Q: The target is a TonB C-terminal domain-containing protein from Phyllobacteriaceae: MKRLLLGLAFLTAAMLPAHAAETDAEFAQRLHQHLMTVRADERVIAVARDASPSNVTVEFRLDPEGKVGKPKIVHSILSQDAQKAILAALGDLPPILLNGYVAEATYQLPLRLEYTEPVPPAAPAQ

The starting nanobody, numbered sequentially along its chain, is: QVQLVESGGGLVQAGDSLRLSCAASGRTSSLIFMAWFRQAPGKEREFVAAIDIPVEIKYYADSVRGRFTISKDNAKNTVNLRMNSLKSEDTAIYYCAARDSRKSRFVTKEESYEYWGQGTQVTVSS

The two are predicted to dock like this:
Amino acid sequence: MKRLLLGLAFLTAAMLPAHAAETDAEFAQRLHQHLMTVRADERVIAVARDASPSNVTVEFRLDPEGKVGKPKIVHSILSQDAQKAILAALGDLPPILLNGYVAEATYQLPLRLEYTEPVPPAAPAQ
Amino acid sequence: QVQLVESGGGLVQAGDSLRLSCAASGRTSSLIFMAWFRQAPGKEREFVAAIDIPVEIKYYADSVRGRFTISKDNAKNTVNLRMNSLKSEDTAIYYCAARDSRKSRFVTKEESYEYWGQGTQVTVSS
Repeated sequence: MKRLLLGLAFLTAAMLPAHAAETDAEFAQRLHQHLMTVRADERVIAVARDASPSNVTVEFRLDPEGKVGKPKIVHSILSQDAQKAILAALGDLPPILLNGYVAEATYQLPLRLEYTEPVPPAAPAQ
Repeated sequence: QVQLVESGGGLVQAGDSLRLSCAASGRTSSLIFMAWFRQAPGKEREFVAAIDIPVEIKYYADSVRGRFTISKDNAKNTVNLRMNSLKSEDTAIYYCAARDSRKSRFVTKEESYEYWGQGTQVTVSS
């Protein structure tokens, strides 16, 4: 059984160059964009309204399924409550697709929070 | 076409701090990643930290997480490694490495790096 699977894996491995694996640089950009989606979380929007613009440095690991784990804020002037909101949003992010990428490292990346007042959808009473 | 020069090594006591610098010259505008590796006597060279130049995502080996900080100085084309809470097991020759190729599988593997400095000795006495 396992010997047949190795034979099948050998055939699929011969086809992989046509479906080129993601590079480290490509994964880094995709990881950054994945974390930046946290800016759409209502808890993070509330922080950005009160402290825009601001920068936080987040530190985290990726588990084997691509879930953000053990997030921490390393450098920030934000209040403890604001930091808790950001960490909760990071912890709620869906797993990132690893696509065979594995980095045995702790990541740090900057997260810039900016708030732009939405354009009103209608012309309400003044 | 890229030259890397490390500086800042020396002899320190356990618990001390030390700052290493890596100055890059030549065609540095194409660099994608810069990293620090180290080699202790009788051991293989191991990953310490890396920085993705465009996005500034930082990578740390677990053995140095929370103690070492990698950073870049864009004005000087310099990457620094601040080493706090040094231990005797941090004794090693520290090498700066860089690459401009996007074709790499792992940031933490030395074979991913094209350019290397000469190394700087760090010795931590107990």

A: All the structures and binding effects discussed here are computed, and none is measured.

Q: The first round combines E56->D in the binder's CDR2 with R102->D in its CDR3. What happens?

A: Beforehand, E56 only grazes the target's Q108 and P110, and R102 its T23. The variant far outperforms the starting design in silico and becomes the reference, on which further substitutions are made. D56 stays peripheral, but D102 rests against target T23 and A25, hydrogen bonding to T23 and the A25 backbone. Binder K103 adds a backbone hydrogen bond with target D24. The contacts point to D102, though this round cannot separate the two substitutions.

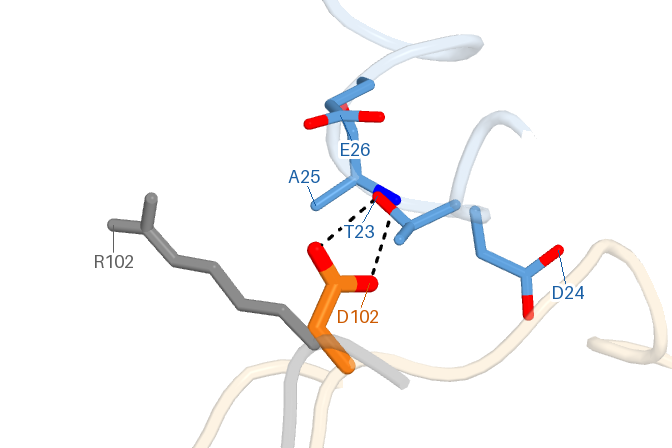
R102->D, with the old side chain in gray, the new one in orange, and target T23, D24, A25 and E26 in blue. Each close-up shows one of several predicted models, with close polar atoms joined by dashes; the description keeps to bonds found in a majority of the models.

Q: What about I57->A in CDR2?

A: I57 lies against the target's helical A28 and strand residue L109. Alanine underperforms the reference by a wide margin in silico. It retains only the L109 contact, although binder V55 picks up target Q29. A larger hydrophobic side chain seems necessary to bridge helix and strand.

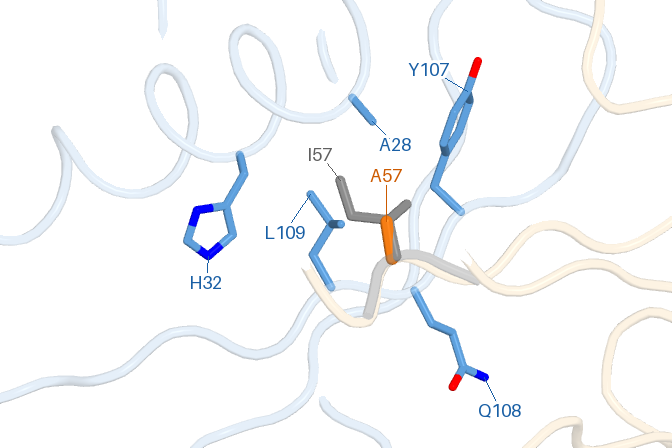
I57->A near target A28, H32 and L109.

Q: And Y59->S, also in CDR2?

A: Y59 sits against the target's A105 and Y107. In silico, serine underperforms heavily. It touches Y107 but loses A105, and new contacts from binder D52, V55 and I57 do not compensate. Serine probably covers too little of the surface beneath the ring.

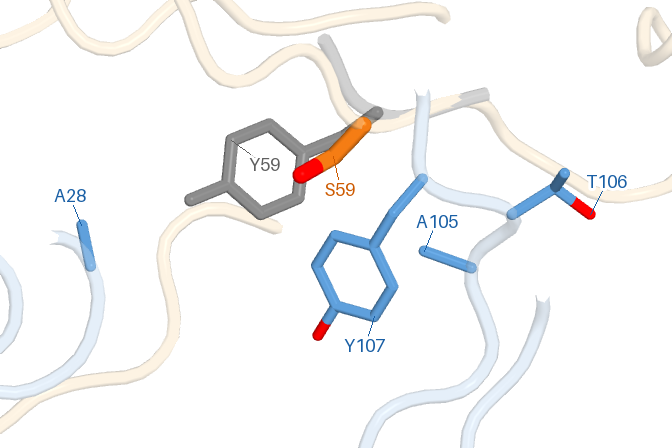
Y59->S beside target A105, T106 and Y107.

Q: How do F33->Y in CDR1 and R99->F in CDR3 fare together?

A: F33 contacts the target's D24 and A25, while R99 forms a salt bridge with D24. The pair greatly underperforms in silico. Y33 keeps its packing and hydrogen bonds to the D24 backbone, but F99 finds no lasting contact, and binder D102 and K103 lose their hydrogen bonds to the target. The missing salt bridge plausibly contributes, though either substitution could be costly.

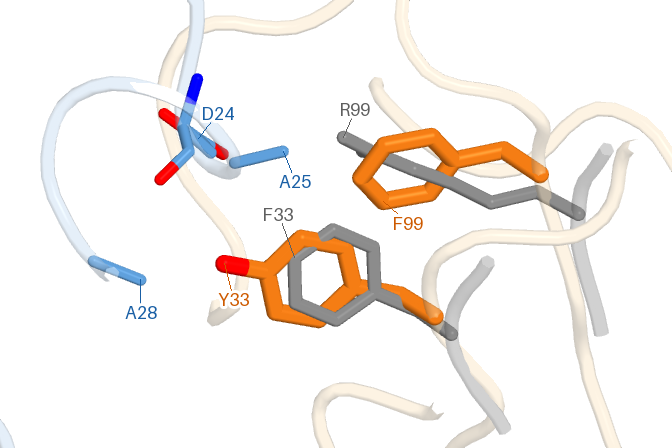
F33->Y and R99->F with target D24, A25 and A28.

Q: What comes of pairing Y59->V with D102->Y?

A: Y59 covers the target's A105 and Y107, and D102 hydrogen bonds to its T23 and A25. This variant underperforms sharply in silico. It cannot be placed reliably on the target, so there are no new contacts to interpret. Disturbing two patches at once may be too much.

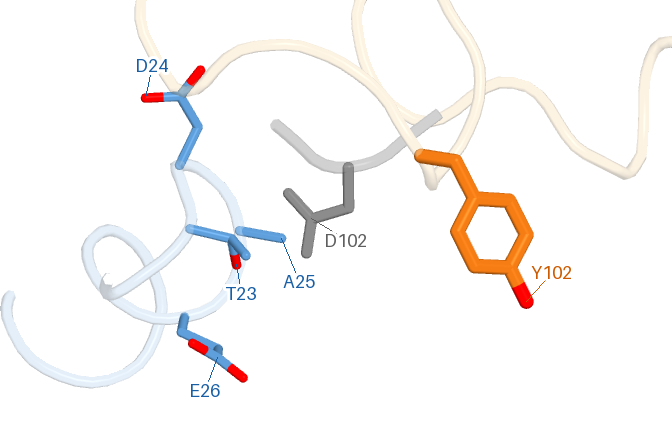
D102->Y, with the variant laid onto the earlier design's pose, near target T23, D24 and A25.

Q: What does V55->L do in CDR2?

A: V55 leans on H32 in the target's helix. Leucine outperforms in silico and joins D56 and D102 in the new reference. It lies against target A28 and Q29, suggesting that an extra carbon lets this hydrophobic side chain settle more fully onto the helix.

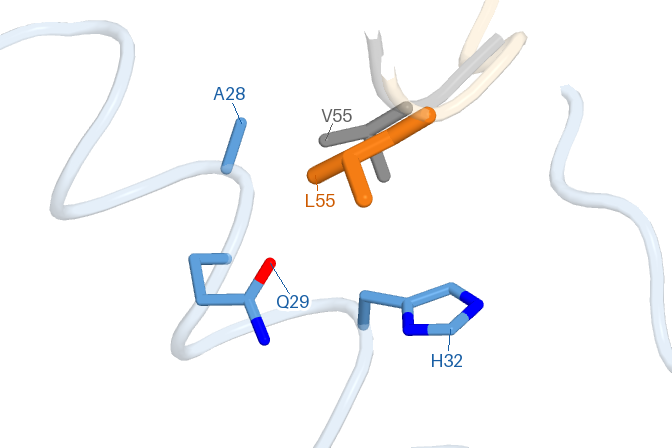
V55->L alongside target A28, Q29 and H32.

Q: How does D102->T compare?

A: In this reference, D102 hydrogen bonds to the target's T23 and to the backbone of D24 and A25. Threonine underperforms in silico, only brushing T23 and A25. The target's helix begins here, and exposed backbone NH groups at a helix start generally welcome a carboxylate, which may explain the preference for aspartate.

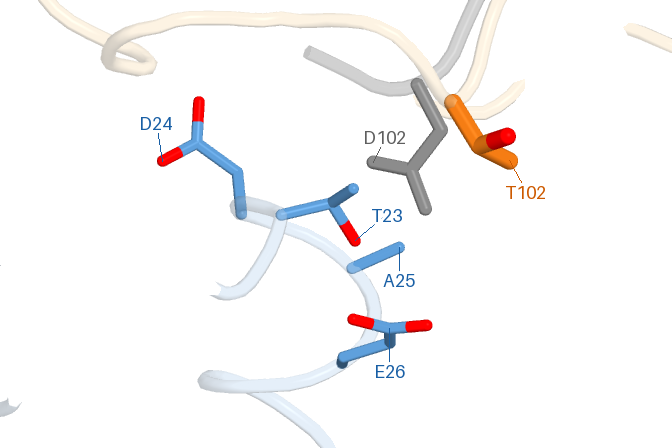
D102->T near target T23, D24 and A25.

Q: What about L55->G?

A: L55 rests on the target's A28 and Q29. The glycine variant underperforms in silico. Position 55 no longer holds any consistent contact, which fits the idea that leucine contributes by packing against the helix.

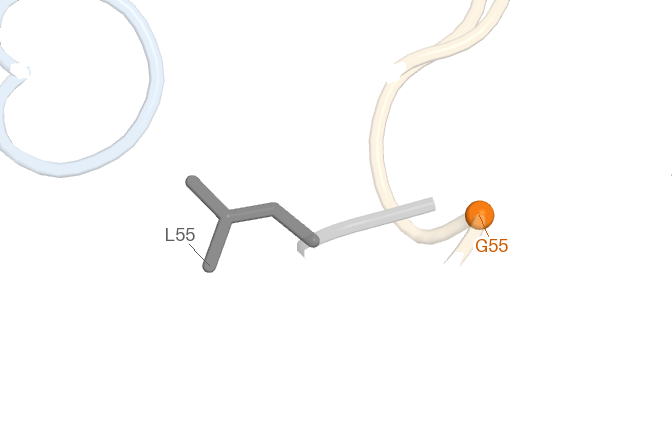
L55->G, with the old binder laid onto the new pose and no target residue near enough to draw.

Q: And L55->Q?

A: The same leucine contacts with target A28 and Q29 are at stake. Glutamine also underperforms in silico. It touches Q29 and hydrogen bonds to the target backbone at A25 and Q29, but loses the A28 packing. Those bonds may not repay the cost of taking a polar amide out of water.

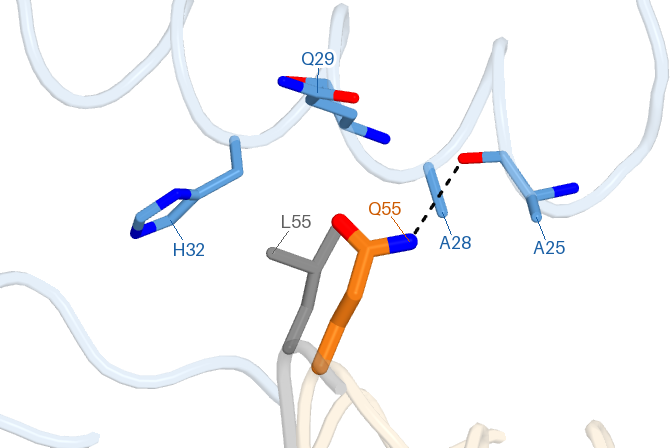
L55->Q with target A25, A28, Q29 and H32.

Q: What happens with F33->R?

A: The F33 ring lies over the target's D24 and A25. Arginine underperforms by a large margin in silico, and the prediction yields no dependable arrangement of the complex. Although an acidic residue is nearby, a flexible, charged side chain is apparently a poor replacement for this flat, nonpolar ring.

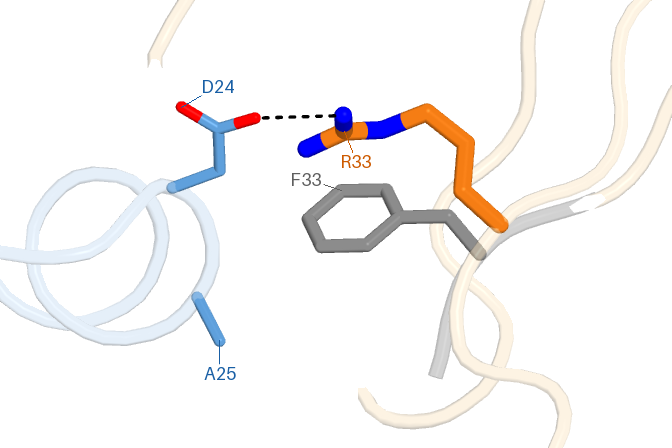
F33->R beside target D24 and A25.

Q: How does R99->I fare?

A: R99 presses against the target's D24 and pairs with its charge. In silico, isoleucine underperforms. It has no stable target contact, and binder D102 loses its hydrogen bonds to target T23 and A25, although binder S104 gains one to D24. Both variants lacking R99 show this loss, so arginine may help position CDR3 as well as supplying a salt bridge.

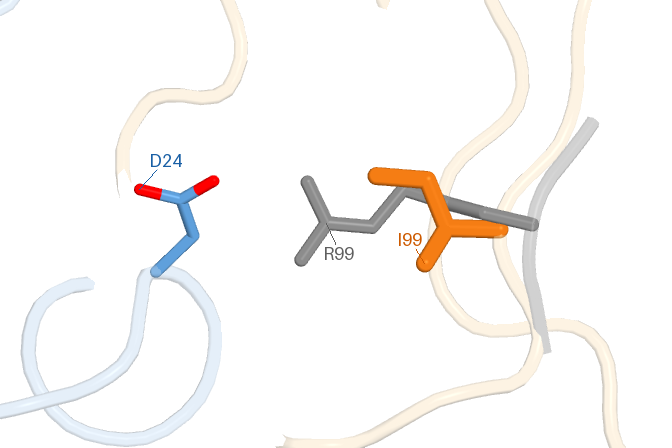
R99->I near target D24.

Q: What does D52->Y do in CDR2?

A: D52 scarcely reaches the target's A28. Tyrosine outperforms the reference in silico and is carried forward. It spreads across target A25, A28 and Q29 and hydrogen bonds to Q29, while binder L55 trades target A28 for H32. The ring probably fills space above the two small alanines that aspartate leaves open.

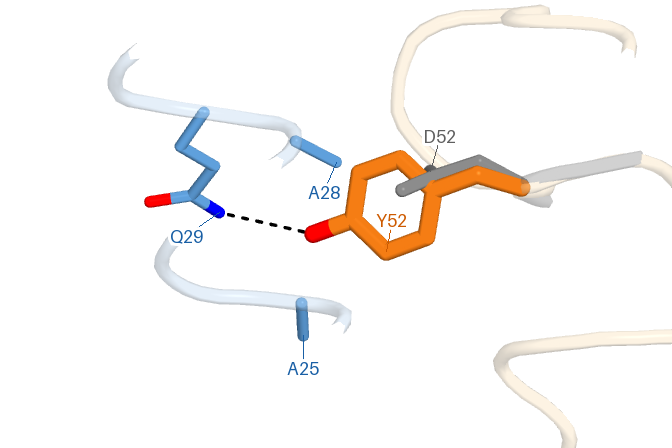
D52->Y with target A25, A28 and Q29.

Q: What about V107->F in CDR3?

A: Binder V107 uses its backbone to hydrogen bond to the target's D24. Phenylalanine roughly ties with the reference in silico, so valine stays. F107 keeps that bond, as a main-chain interaction readily allows, and adds packing against target D24 and A103. The contacts do not explain why this brings no gain.

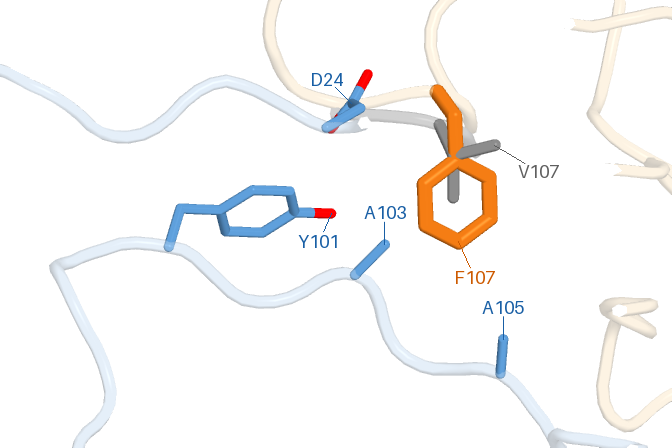
V107->F near target D24, Y101, A103 and A105.

Q: And D56->Y?

A: D56 only skims the target's Q108 and P110. The variant performs about level with the reference in silico and is not kept. Tyrosine is just as loosely engaged, suggesting that this side chain contributes little to the interface.

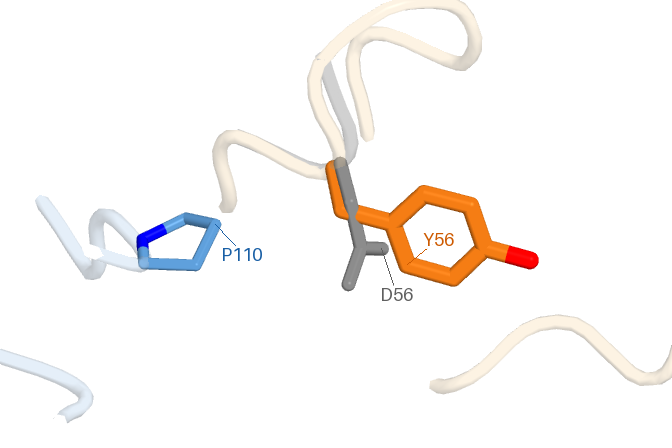
D56->Y near target P110.

Q: How does Y59->F compare?

A: Y59 still contacts the target's A105 and Y107. Removing its hydroxyl gives a design that underperforms in silico. F59 keeps Y107 but loses A105. Meanwhile, binder V107 loses its bond to target D24, and binder F106 gains contact with target V102. The hydroxyl seems to help the fit, although no hydrogen bond is predicted for it.

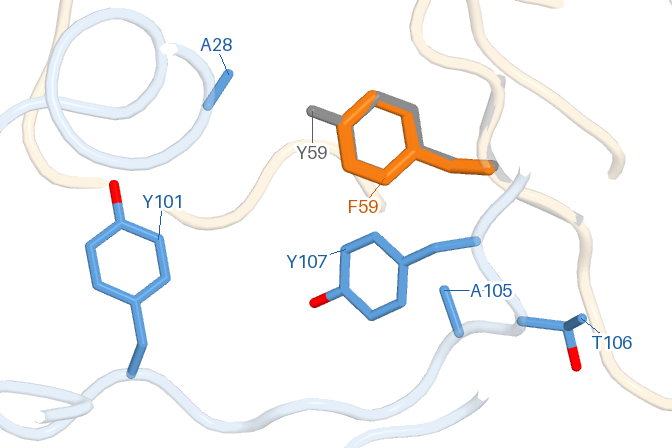
Y59->F among target Y101, A105, T106 and Y107.

Q: What happens when F33->W accompanies Y52->R?

A: F33 touches the target's D24 and A25, and Y52 covers its A25, A28 and Q29. The combination severely underperforms in silico, with no trustworthy placement on the target. Tryptophan might crowd the helix, or arginine might forfeit tyrosine's packing, but their effects cannot be separated.

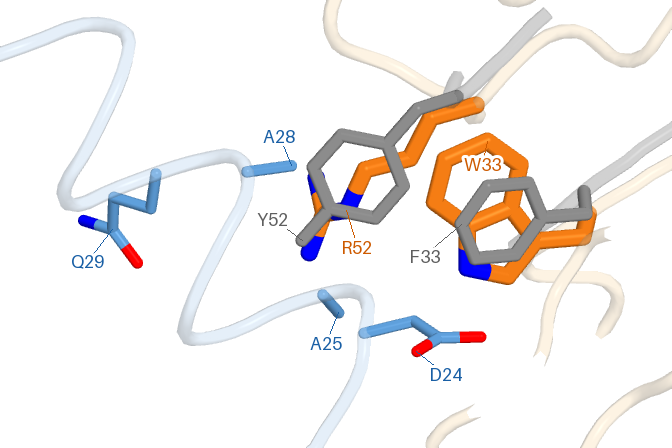
F33->W and Y52->R with target D24, A25, A28 and Q29.

Q: What about Y59->R?

A: This again replaces the ring lying on target A105 and Y107. Arginine underperforms in silico, even though it keeps both contacts and hydrogen bonds to target Y107 and the V102 backbone. Binder D56 and K58 also gain packing. The contacts alone do not account for the result; burying a charge or immobilizing a flexible chain may be the cost.

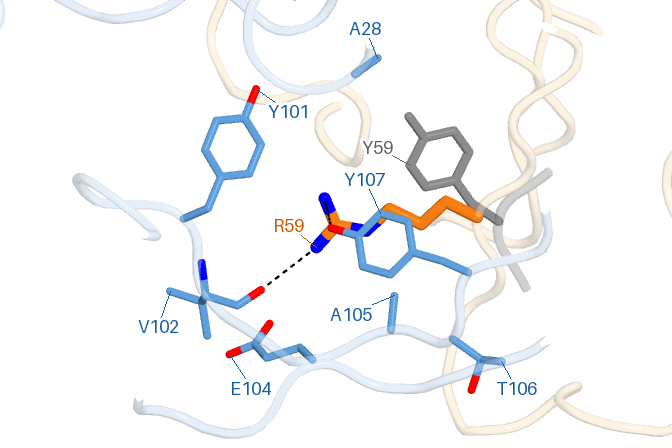
Y59->R near target V102, A105 and Y107.

Q: And F106->Y in CDR3?

A: F106 makes only glancing contact with the target's D24 and Y101. In silico, tyrosine is about on par with the reference, which stays unchanged. Y106 touches target V102 and hydrogen bonds through its backbone to D24. Phenylalanine makes those same contacts in the starting design, so the hydroxyl probably adds little.

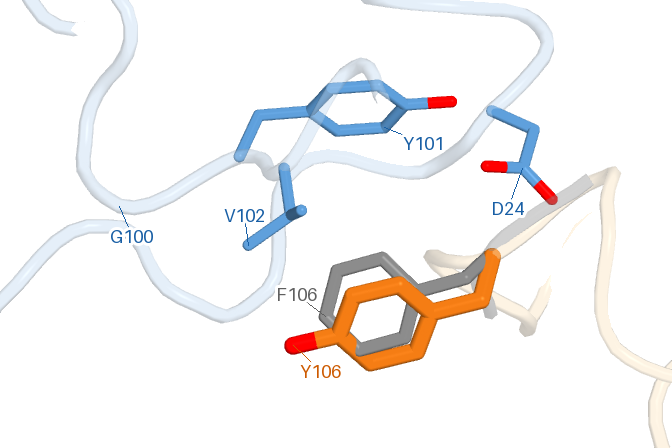
F106->Y beside target D24, Y101 and V102.

Q: Which design is best overall?

A: It carries D52->Y, V55->L, E56->D and R102->D, far outperforms the starting nanobody in silico, and has a confidently predicted interface. Its sequence is: QVQLVESGGGLVQAGDSLRLSCAASGRTSSLIFMAWFRQAPGKEREFVAAIYIPLDIKYYADSVRGRFTISKDNAKNTVNLRMNSLKSEDTAIYYCAARDSDKSRFVTKEESYEYWGQGTQVTVSS

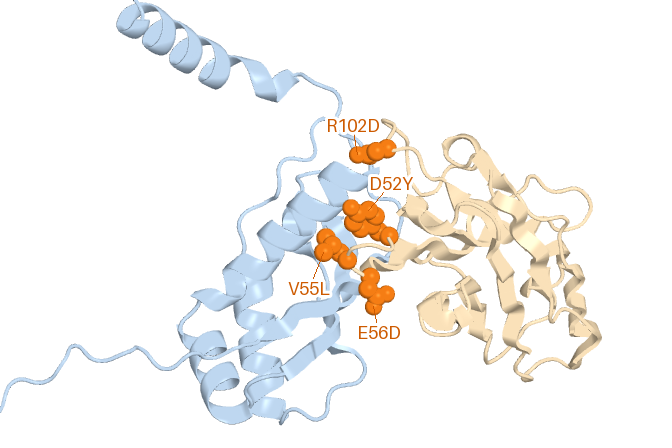
The whole final complex, with the target in pale blue, the binder in pale orange, and side chains that differ from the start as orange spheres.

Q: What does this target want from a binder?

A: At the start of the target's helix, the predictions favor well-placed charges: binder R99 for a salt bridge with target D24, and binder D102 for hydrogen bonding around target T23. Along the helix, they favor aromatic and hydrophobic cover. Binder F33 lies over target D24 and A25, Y52 over A25, A28 and Q29, and L55 over Q29 and H32, while I57 links A28 to L109.

Beside the target's strand, tyrosine is preferred at binder position 59 over serine, phenylalanine and arginine. The backbones of binder K58 and Y60 pair with target Q108 and T106, and the binder's framework residues D62 and R65 form salt bridges with target R61 and E59, although no round tests those four positions. Binder positions 56, 106 and 107 tolerate the aromatic substitutions tried, without clear benefit.

The predictions disfavor shrinking the binder's side chains at 55, 57 or 59, putting arginine at 33, and giving up R99 or D102. They also caution against choosing a residue for its hydrogen bonds alone: binder Q55 and R59 both add some, yet both underperform in silico.